# A minibinder against a probable zinc-binding protein from Chryseobacterium

An arginine on one of the target's helices is the landmark of this site, with a charged tip for salt bridges and a long stem for packing. Nearby lies a patch of aromatic residues spread over another helix and a loop. The target is a probable zinc-binding domain-containing protein from Chryseobacterium, and the binder has 63 residues. All structures and binding effects here are computed, and none is measured.

Target sequence: MKHKKSKYAKCKCCNLIKDKLDVSICLSVLKNIDFVKNSDQKYDLYEWLIDANFEWACDKCINEKRSLIAKPSQQNNIYSPYLAYYSVNLTCKKCGNEFIFTKEDKKFWYEELKFFRESVPLNCLKCRKEIRIFKIQNKVLSQILKKDVKEMSIEELSQIVKIYYEWDKTNKFNFYNKIIKARQN

Starting binder: MEIVKAKHFKNEDGESIIAVTFDNGNTFEFKVEDEFMEQFINLSEEEKIEAADEALFMKYGFP

Computed backbone of the complex, before any changes:
Amino acid sequence: MKHKKSKYAKCKCCNLIKDKLDVSICLSVLKNIDFVKNSDQKYDLYEWLIDANFEWACDKCINEKRSLIAKPSQQNNIYSPYLAYYSVNLTCKKCGNEFIFTKEDKKFWYEELKFFRESVPLNCLKCRKEIRIFKIQNKVLSQILKKDVKEMSIEELSQIVKIYYEWDKTNKFNFYNKIIKARQN
Amino acid sequence: MEIVKAKHFKNEDGESIIAVTFDNGNTFEFKVEDEFMEQFINLSEEEKIEAADEALFMKYGFP
């Protein structure tokens, strides 16, 4: 005869209220983590799951593939691993648009790249591409600008002009474009 | 997280593989095209890290 009902908790994948019977998959994952198996503490595992900082999903979300079972042994999160992955909306720090950090991308991020639990992508894919382009442009400028202007080729000057045009640096654009035009006369 | 080392090899199936090591010590391996590898082999160590980082991003969109 049970003496008390289990606590309720909200599954953050589906936002529905769940109890102990609804989270058996993540309880099994938690039970098999080395620090849990080797613990001298006698915790109620369900209360540990819902009260601590584990990320979990209910059995229905996992069975219906809204969430993926995680592999804590593959993570760089010894004491607070993900037990399941579900997709979340993040806000891009560059453009402010929402983007999805999918359950598949989370699995890659934490299990293959082994980034820490608190690490998330800061920018949407478009802005990640733009940031990388800007870094490349800065490198190109830095390399060419080491030379005296007299030593720059027309090709190097054209790269400078293209970059400053794209950056809306009108004064610098005009300066180098004038040099190109003078040499072509 | 940044790549601190990049290595290359051919696997048992003859595929061109790049192995990147991040500053947390973990290594991730991924396949690249043979044409990419032909140029990659000739790069300096700093250039290899940069090329591997770009190849990783082009394939997976991360980091």

Each trial makes one mutation in the parent, meaning the best design so far.

## The binder's N-terminus

Trial 1 changes binder Met1 to Arg, and its predicted binding is inferior to the parent's. Met1 packs against target Phe115 and Phe116. Arginine keeps Phe115 and hydrogen-bonds to the backbone of Leu113 and Lys114, but loses Phe116, while binder Asn24 loses its own bond to Lys114. The new polar contacts apparently do not repay those losses.

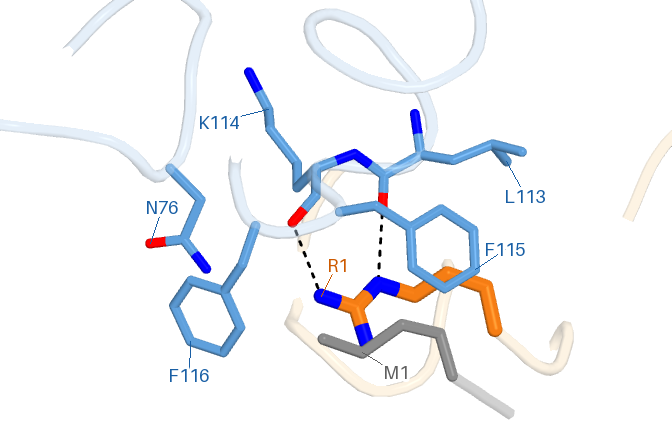
Met1 to Arg near target Leu113, Lys114, Phe115 and Phe116, with the old side chain gray, the new one orange and target residues blue. Throughout, dashed lines are the polar contacts of just the one model drawn; the text goes by what most predictions agree on, which may be fewer bonds.

## Helix 2 and the tail

Trial 2, Asp53 to Glu in the binder's helix 2, produces looser predicted binding. Both acids form a salt bridge with target Arg132, and glutamate also packs against it. However, binder Phe57 loses target Leu125, so the extra carbon may nudge the helix out of place.

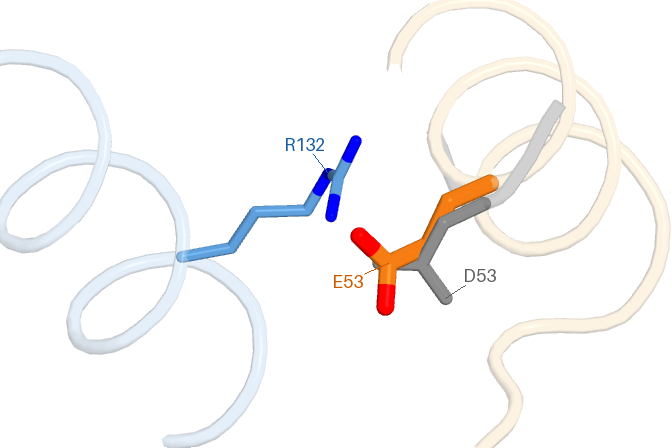
Asp53 to Glu beside target Arg132.

In trial 3, the predicted outcome of Asp53 to Ile is a large loss. Isoleucine cannot form the salt bridge and only grazes Arg132. The changes spread: binder Met1, Phe22 and Phe57 lose target Phe116, Phe115 and Leu125, respectively.

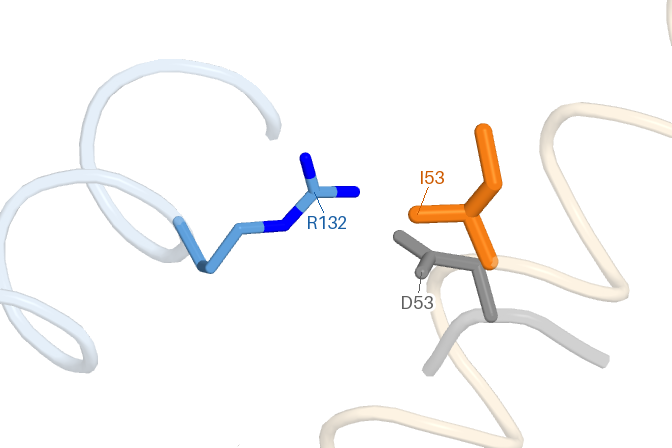
Asp53 to Ile with target Arg132.

For trial 4, Phe57 to Gln, predicted affinity falls sharply. This ring on the binder's helix 2 lies against target Leu125, Arg128, Lys129 and Arg132, whereas the variant cannot be placed reliably. Those basic residues have greasy stems, which a polar amide probably covers poorly.

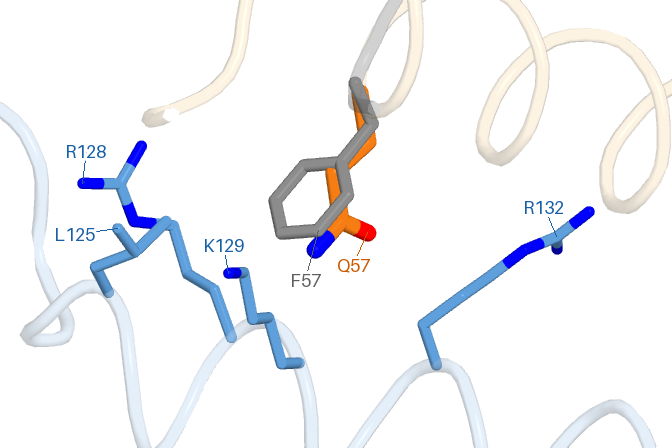
Phe57 to Gln among target Leu125, Arg128, Lys129 and Arg132.

Once trial 5 changes binder Asp53 to Met, the modelled interaction weakens greatly. Methionine hardly reaches Arg132, and the same packing contacts disappear as with isoleucine. Since both a flexible and a branched hydrophobe fare worse than glutamate, the charge seems to matter most, with length second.

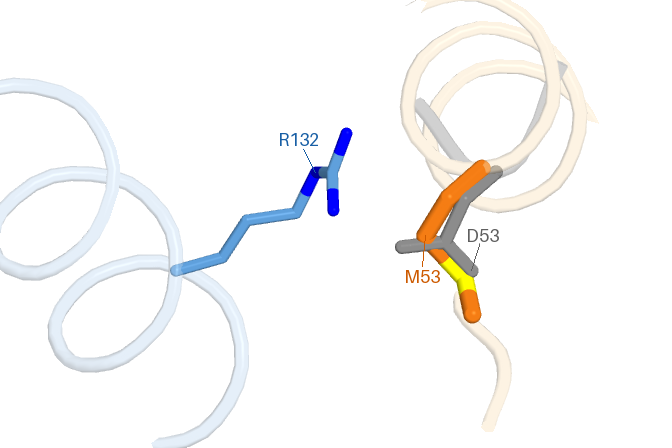
Asp53 to Met next to target Arg132.

Given Phe62 to Lys in trial 6, the expected binding is much diminished. Phe62, in the binder's tail, nestles among target Asp105, Phe108, Trp109, Pro121 and Arg128. No trustworthy complex emerges with lysine, which would presumably put a positive charge in a largely nonpolar pocket beside an arginine.

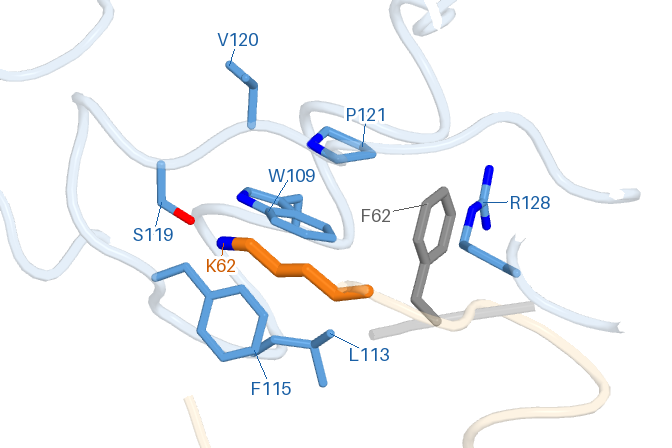
Phe62 to Lys, laid onto the parent's pose, with target Trp109, Leu113, Phe115, Pro121 and Arg128.

## The strands and their connecting loop

Trial 7 sets Phe22 to Trp against the parent, and its predicted binding is inferior. On the binder's strand 2, Phe22 touches target Leu113 and Phe115, but tryptophan keeps only Leu113. Binder Met1 also loses Phe116, and Asn24 its hydrogen bond, suggesting that the larger ring displaces its neighbors.

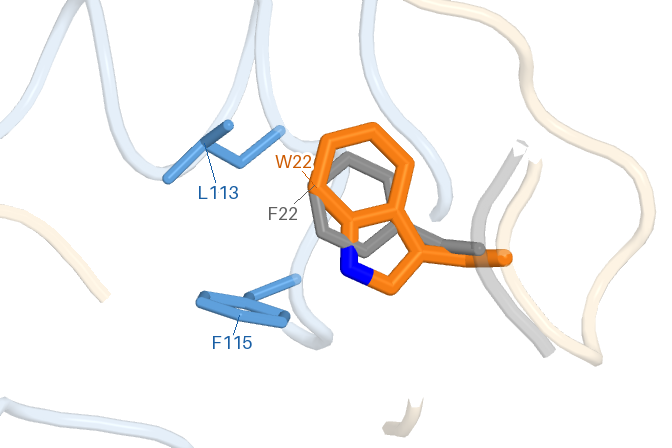
Phe22 to Trp beside target Leu113 and Phe115.

Trial 8, binder Phe22 to Tyr, produces far looser predicted binding. It sheds the same contacts as tryptophan, plus the one between binder Phe57 and target Leu125. Both replacements add size and a polar group to what looks like a snug, nonpolar spot.

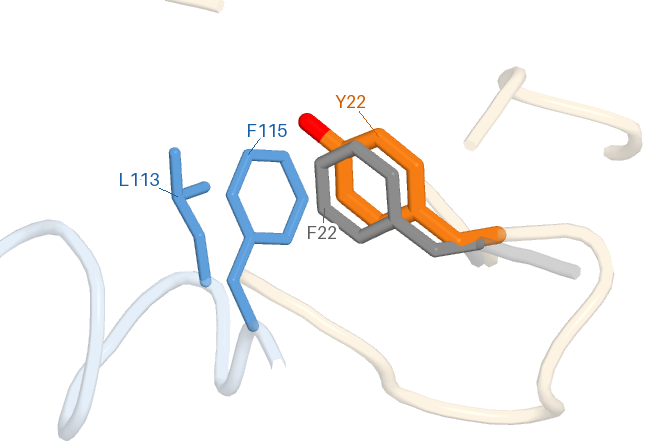
Phe22 to Tyr with target Leu113 and Phe115.

In trial 9, the computed outcome of Asn26 to Gln, on the binder's strand 3, is a loss. Either amide packs against target Lys114. Elsewhere, though, binder Met1 leaves Phe116, Asn24 loses its hydrogen bond and Glu54 its salt bridge to Arg132. The longer side chain may shift how the whole binder sits.

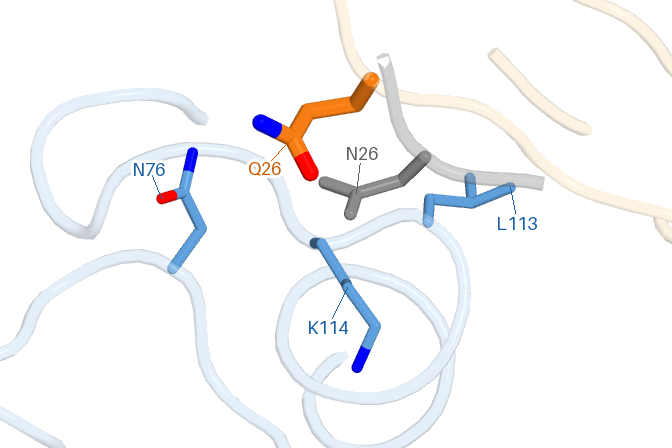
Asn26 to Gln near target Asn76, Leu113 and Lys114.

For trial 10, Asn24 to Ile, predicted affinity rises. In the loop between binder strands 2 and 3, asparagine hydrogen-bonds to the backbone of target Lys114. Isoleucine gives that up and packs against Phe115 and Phe116. Covering these rings is probably worth more than a bond that water could also supply. This variant becomes the parent.

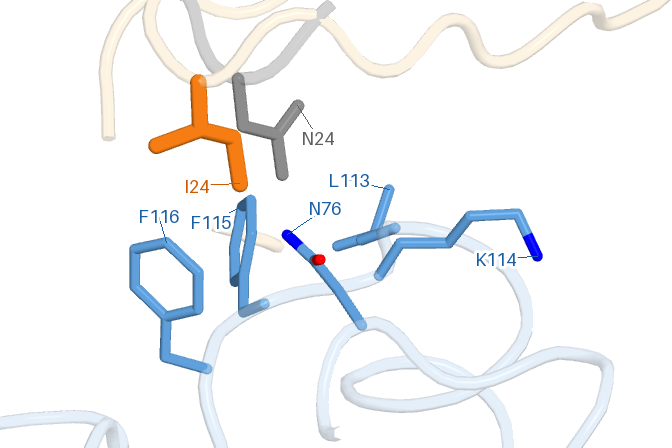
Asn24 to Ile near target Lys114, Phe115 and Phe116.

Once trial 11 introduces Phe28 to Trp, the predicted interaction weakens severely. Phe28, on binder strand 3, fits against target Phe108, Glu112 and Leu113. With tryptophan the binding position is uncertain, so crowding by the larger ring is only a likely explanation.

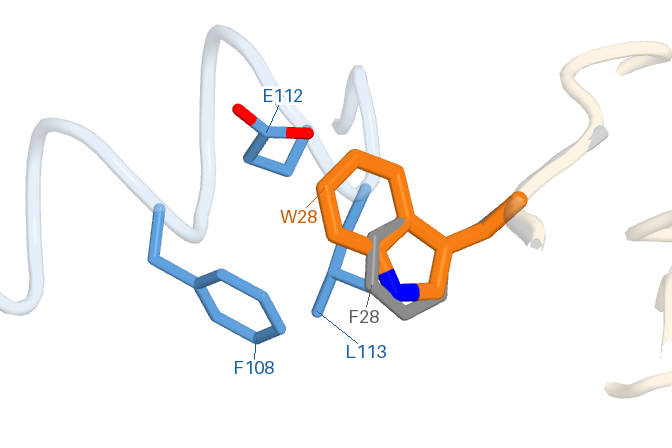
Phe28 to Trp, laid onto the parent's pose, with target Phe108, Glu112 and Leu113.

## The tail, helix 2 and strand 3

Given Pro63 to Leu in trial 12, the expected binding is greatly diminished. The binder's last residue rests on target Phe115, and the leucine variant has no dependable placement. Leucine is hydrophobic too, so the missing ingredient may be proline's compact, backbone-restraining ring.

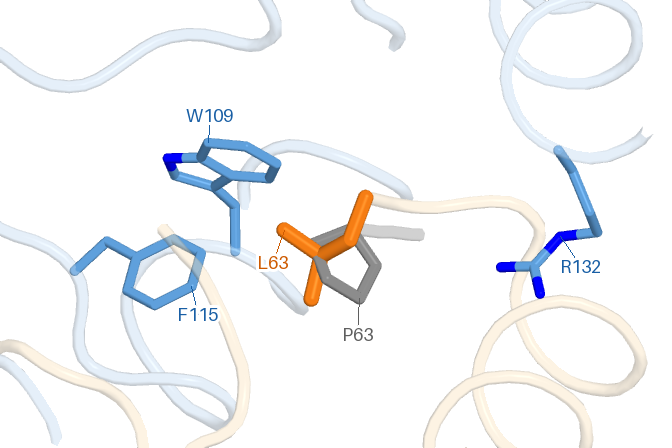
Pro63 to Leu near target Trp109, Phe115 and Arg132.

Trial 13 changes binder Phe57 to Met, and its predicted binding is about the same as the parent's. Methionine keeps target Arg128, Lys129 and Arg132 but misses Leu125. Binder Glu46 gains a salt bridge to Lys139, while Glu54 loses its bridge to Arg132. A long nonpolar chain seems able to stand in for the ring, but with no gain the parent keeps Phe57.

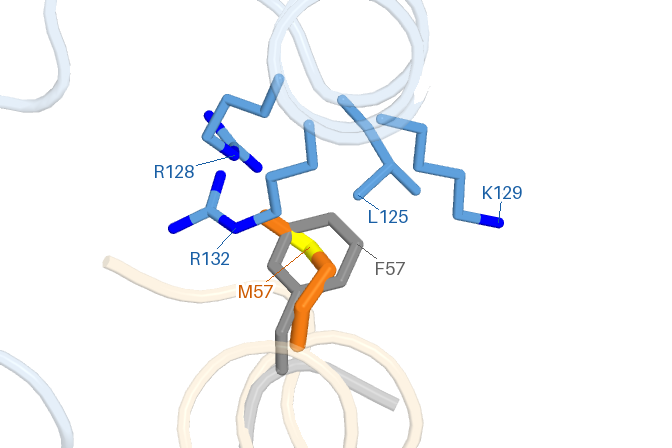
Phe57 to Met among target Leu125, Arg128, Lys129 and Arg132.

Trial 14, binder Asn26 to Asp, produces much looser predicted binding. In the current parent, Asn26 packs against target Lys114 and hydrogen-bonds to the backbone of Leu113. The aspartate variant yields no credible arrangement. Its carboxylate cannot donate a hydrogen bond, which, together with the glutamine result, points to a preference for a short, neutral amide.

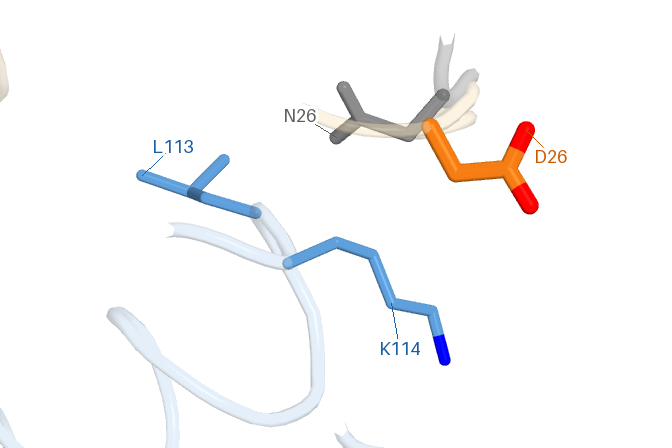
Asn26 to Asp beside target Leu113 and Lys114.

In trial 15, the predicted outcome of binder Pro63 to Val is a heavy loss. Valine is close to proline in size, yet nothing can be said with confidence about whether it still meets target Phe115. Excess bulk alone therefore seems an unlikely explanation at this position.

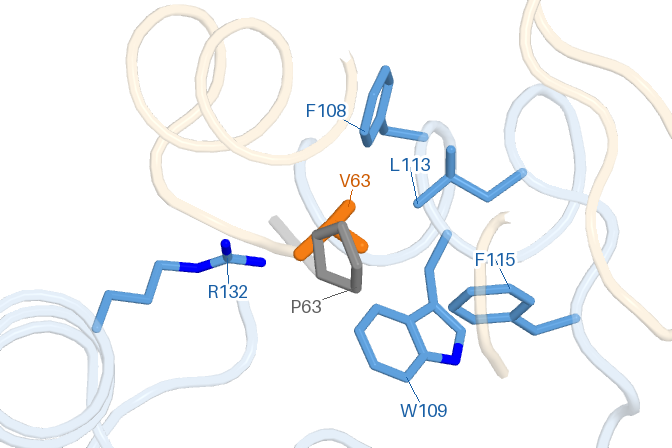
Pro63 to Val near target Phe108, Trp109, Leu113, Phe115 and Arg132.

For trial 16, Glu54 to Leu in the binder's helix 2, predicted affinity rises. Glutamate's salt bridge to target Arg132 gives way to leucine packing on Ile136, and the backbone of binder Pro63 gains a hydrogen bond to Arg132. With Asp53 already pairing with that arginine, a second acid may be worth less than hydrophobic contact. The new parent carries both Ile24 and Leu54.

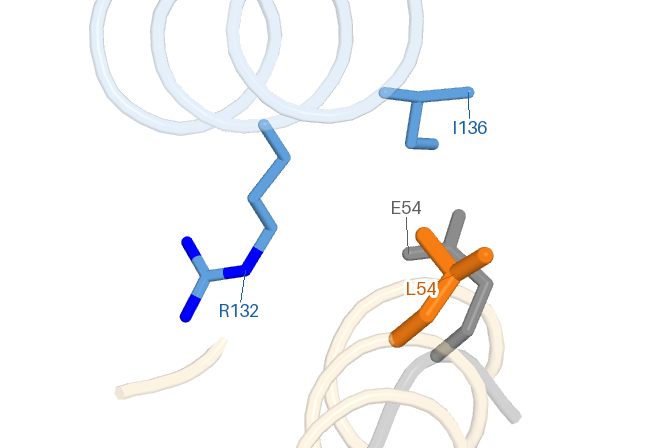
Glu54 to Leu with target Arg132 and Ile136.

Once trial 17 changes binder Pro63 to Ala, the modelled interaction weakens drastically. Proline now touches target Trp109 as well as Phe115, and its backbone bonds to Arg132. Alanine, like leucine and valine, leaves the complex poorly defined, consistent with the ring holding the tail in shape.

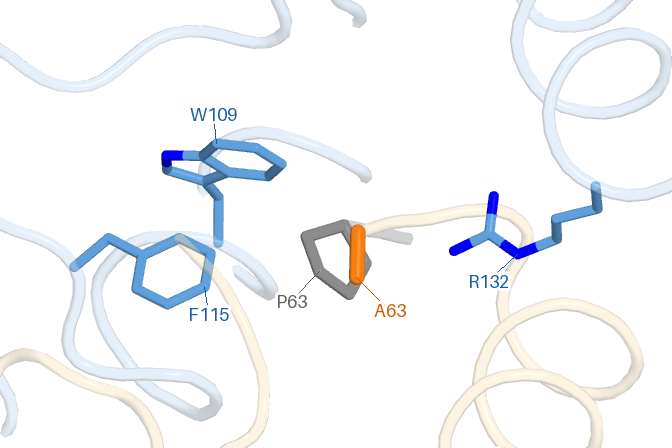
Pro63 to Ala near target Trp109, Phe115 and Arg132.

Given binder Phe57 to Ser in trial 18, the expected binding is strongly diminished. No reliable pose replaces the ring's packing on target Leu125, Arg128, Lys129 and Arg132. Serine is small and polar, and taken with glutamine and methionine it suggests a need for a sizeable hydrophobe.

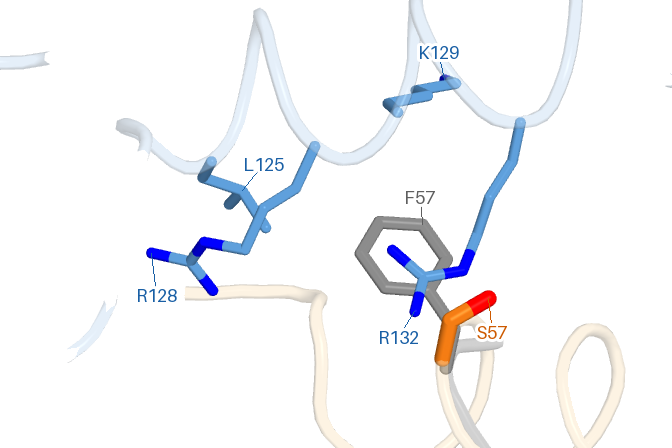
Phe57 to Ser, laid onto the parent's pose, with target Leu125, Arg128, Lys129 and Arg132.

## The interface as a whole

The best design combines Asn24 to Ile with Glu54 to Leu. It is predicted to bind far better than the start, and its interface is modelled with confidence.

Final binder: MEIVKAKHFKNEDGESIIAVTFDIGNTFEFKVEDEFMEQFINLSEEEKIEAADLALFMKYGFP

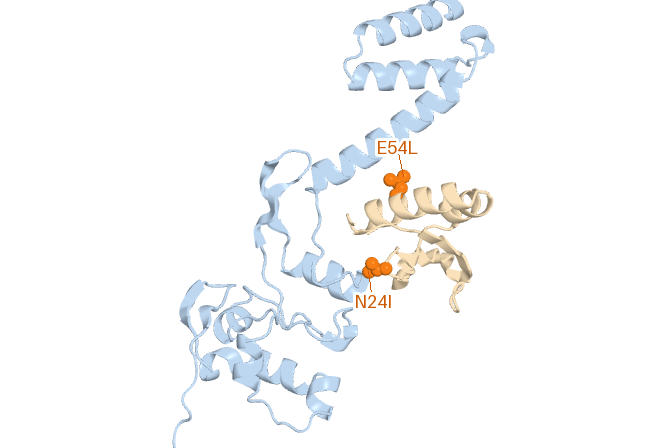
The final complex, with the target pale blue, the binder pale orange and the side chains that differ from the start as orange spheres.

On the target's aromatic patch, the predictions favor close-fitting nonpolar binder residues: Phe22 against Leu113 and Phe115, Ile24 over Phe115 and Phe116, Phe28 against Phe108 and Leu113, and Phe62 with Pro63 around Trp109. Met1 and the short amide of Asn26 suit the edge.

Along the target's basic helix, they favor a short acid at binder position 53 for Arg132, leucine at 54 for Ile136, and phenylalanine or methionine at 57 across the arginine and lysine stems. Binder Glu50, Tyr60 and Gly61 also make contact but are untested.

The predictions argue against larger rings at binder positions 22 and 28, positive charge at 1 or 62, a longer or acidic residue at 26, lengthening or neutralizing Asp53, polar side chains at 57, and replacing the terminal proline.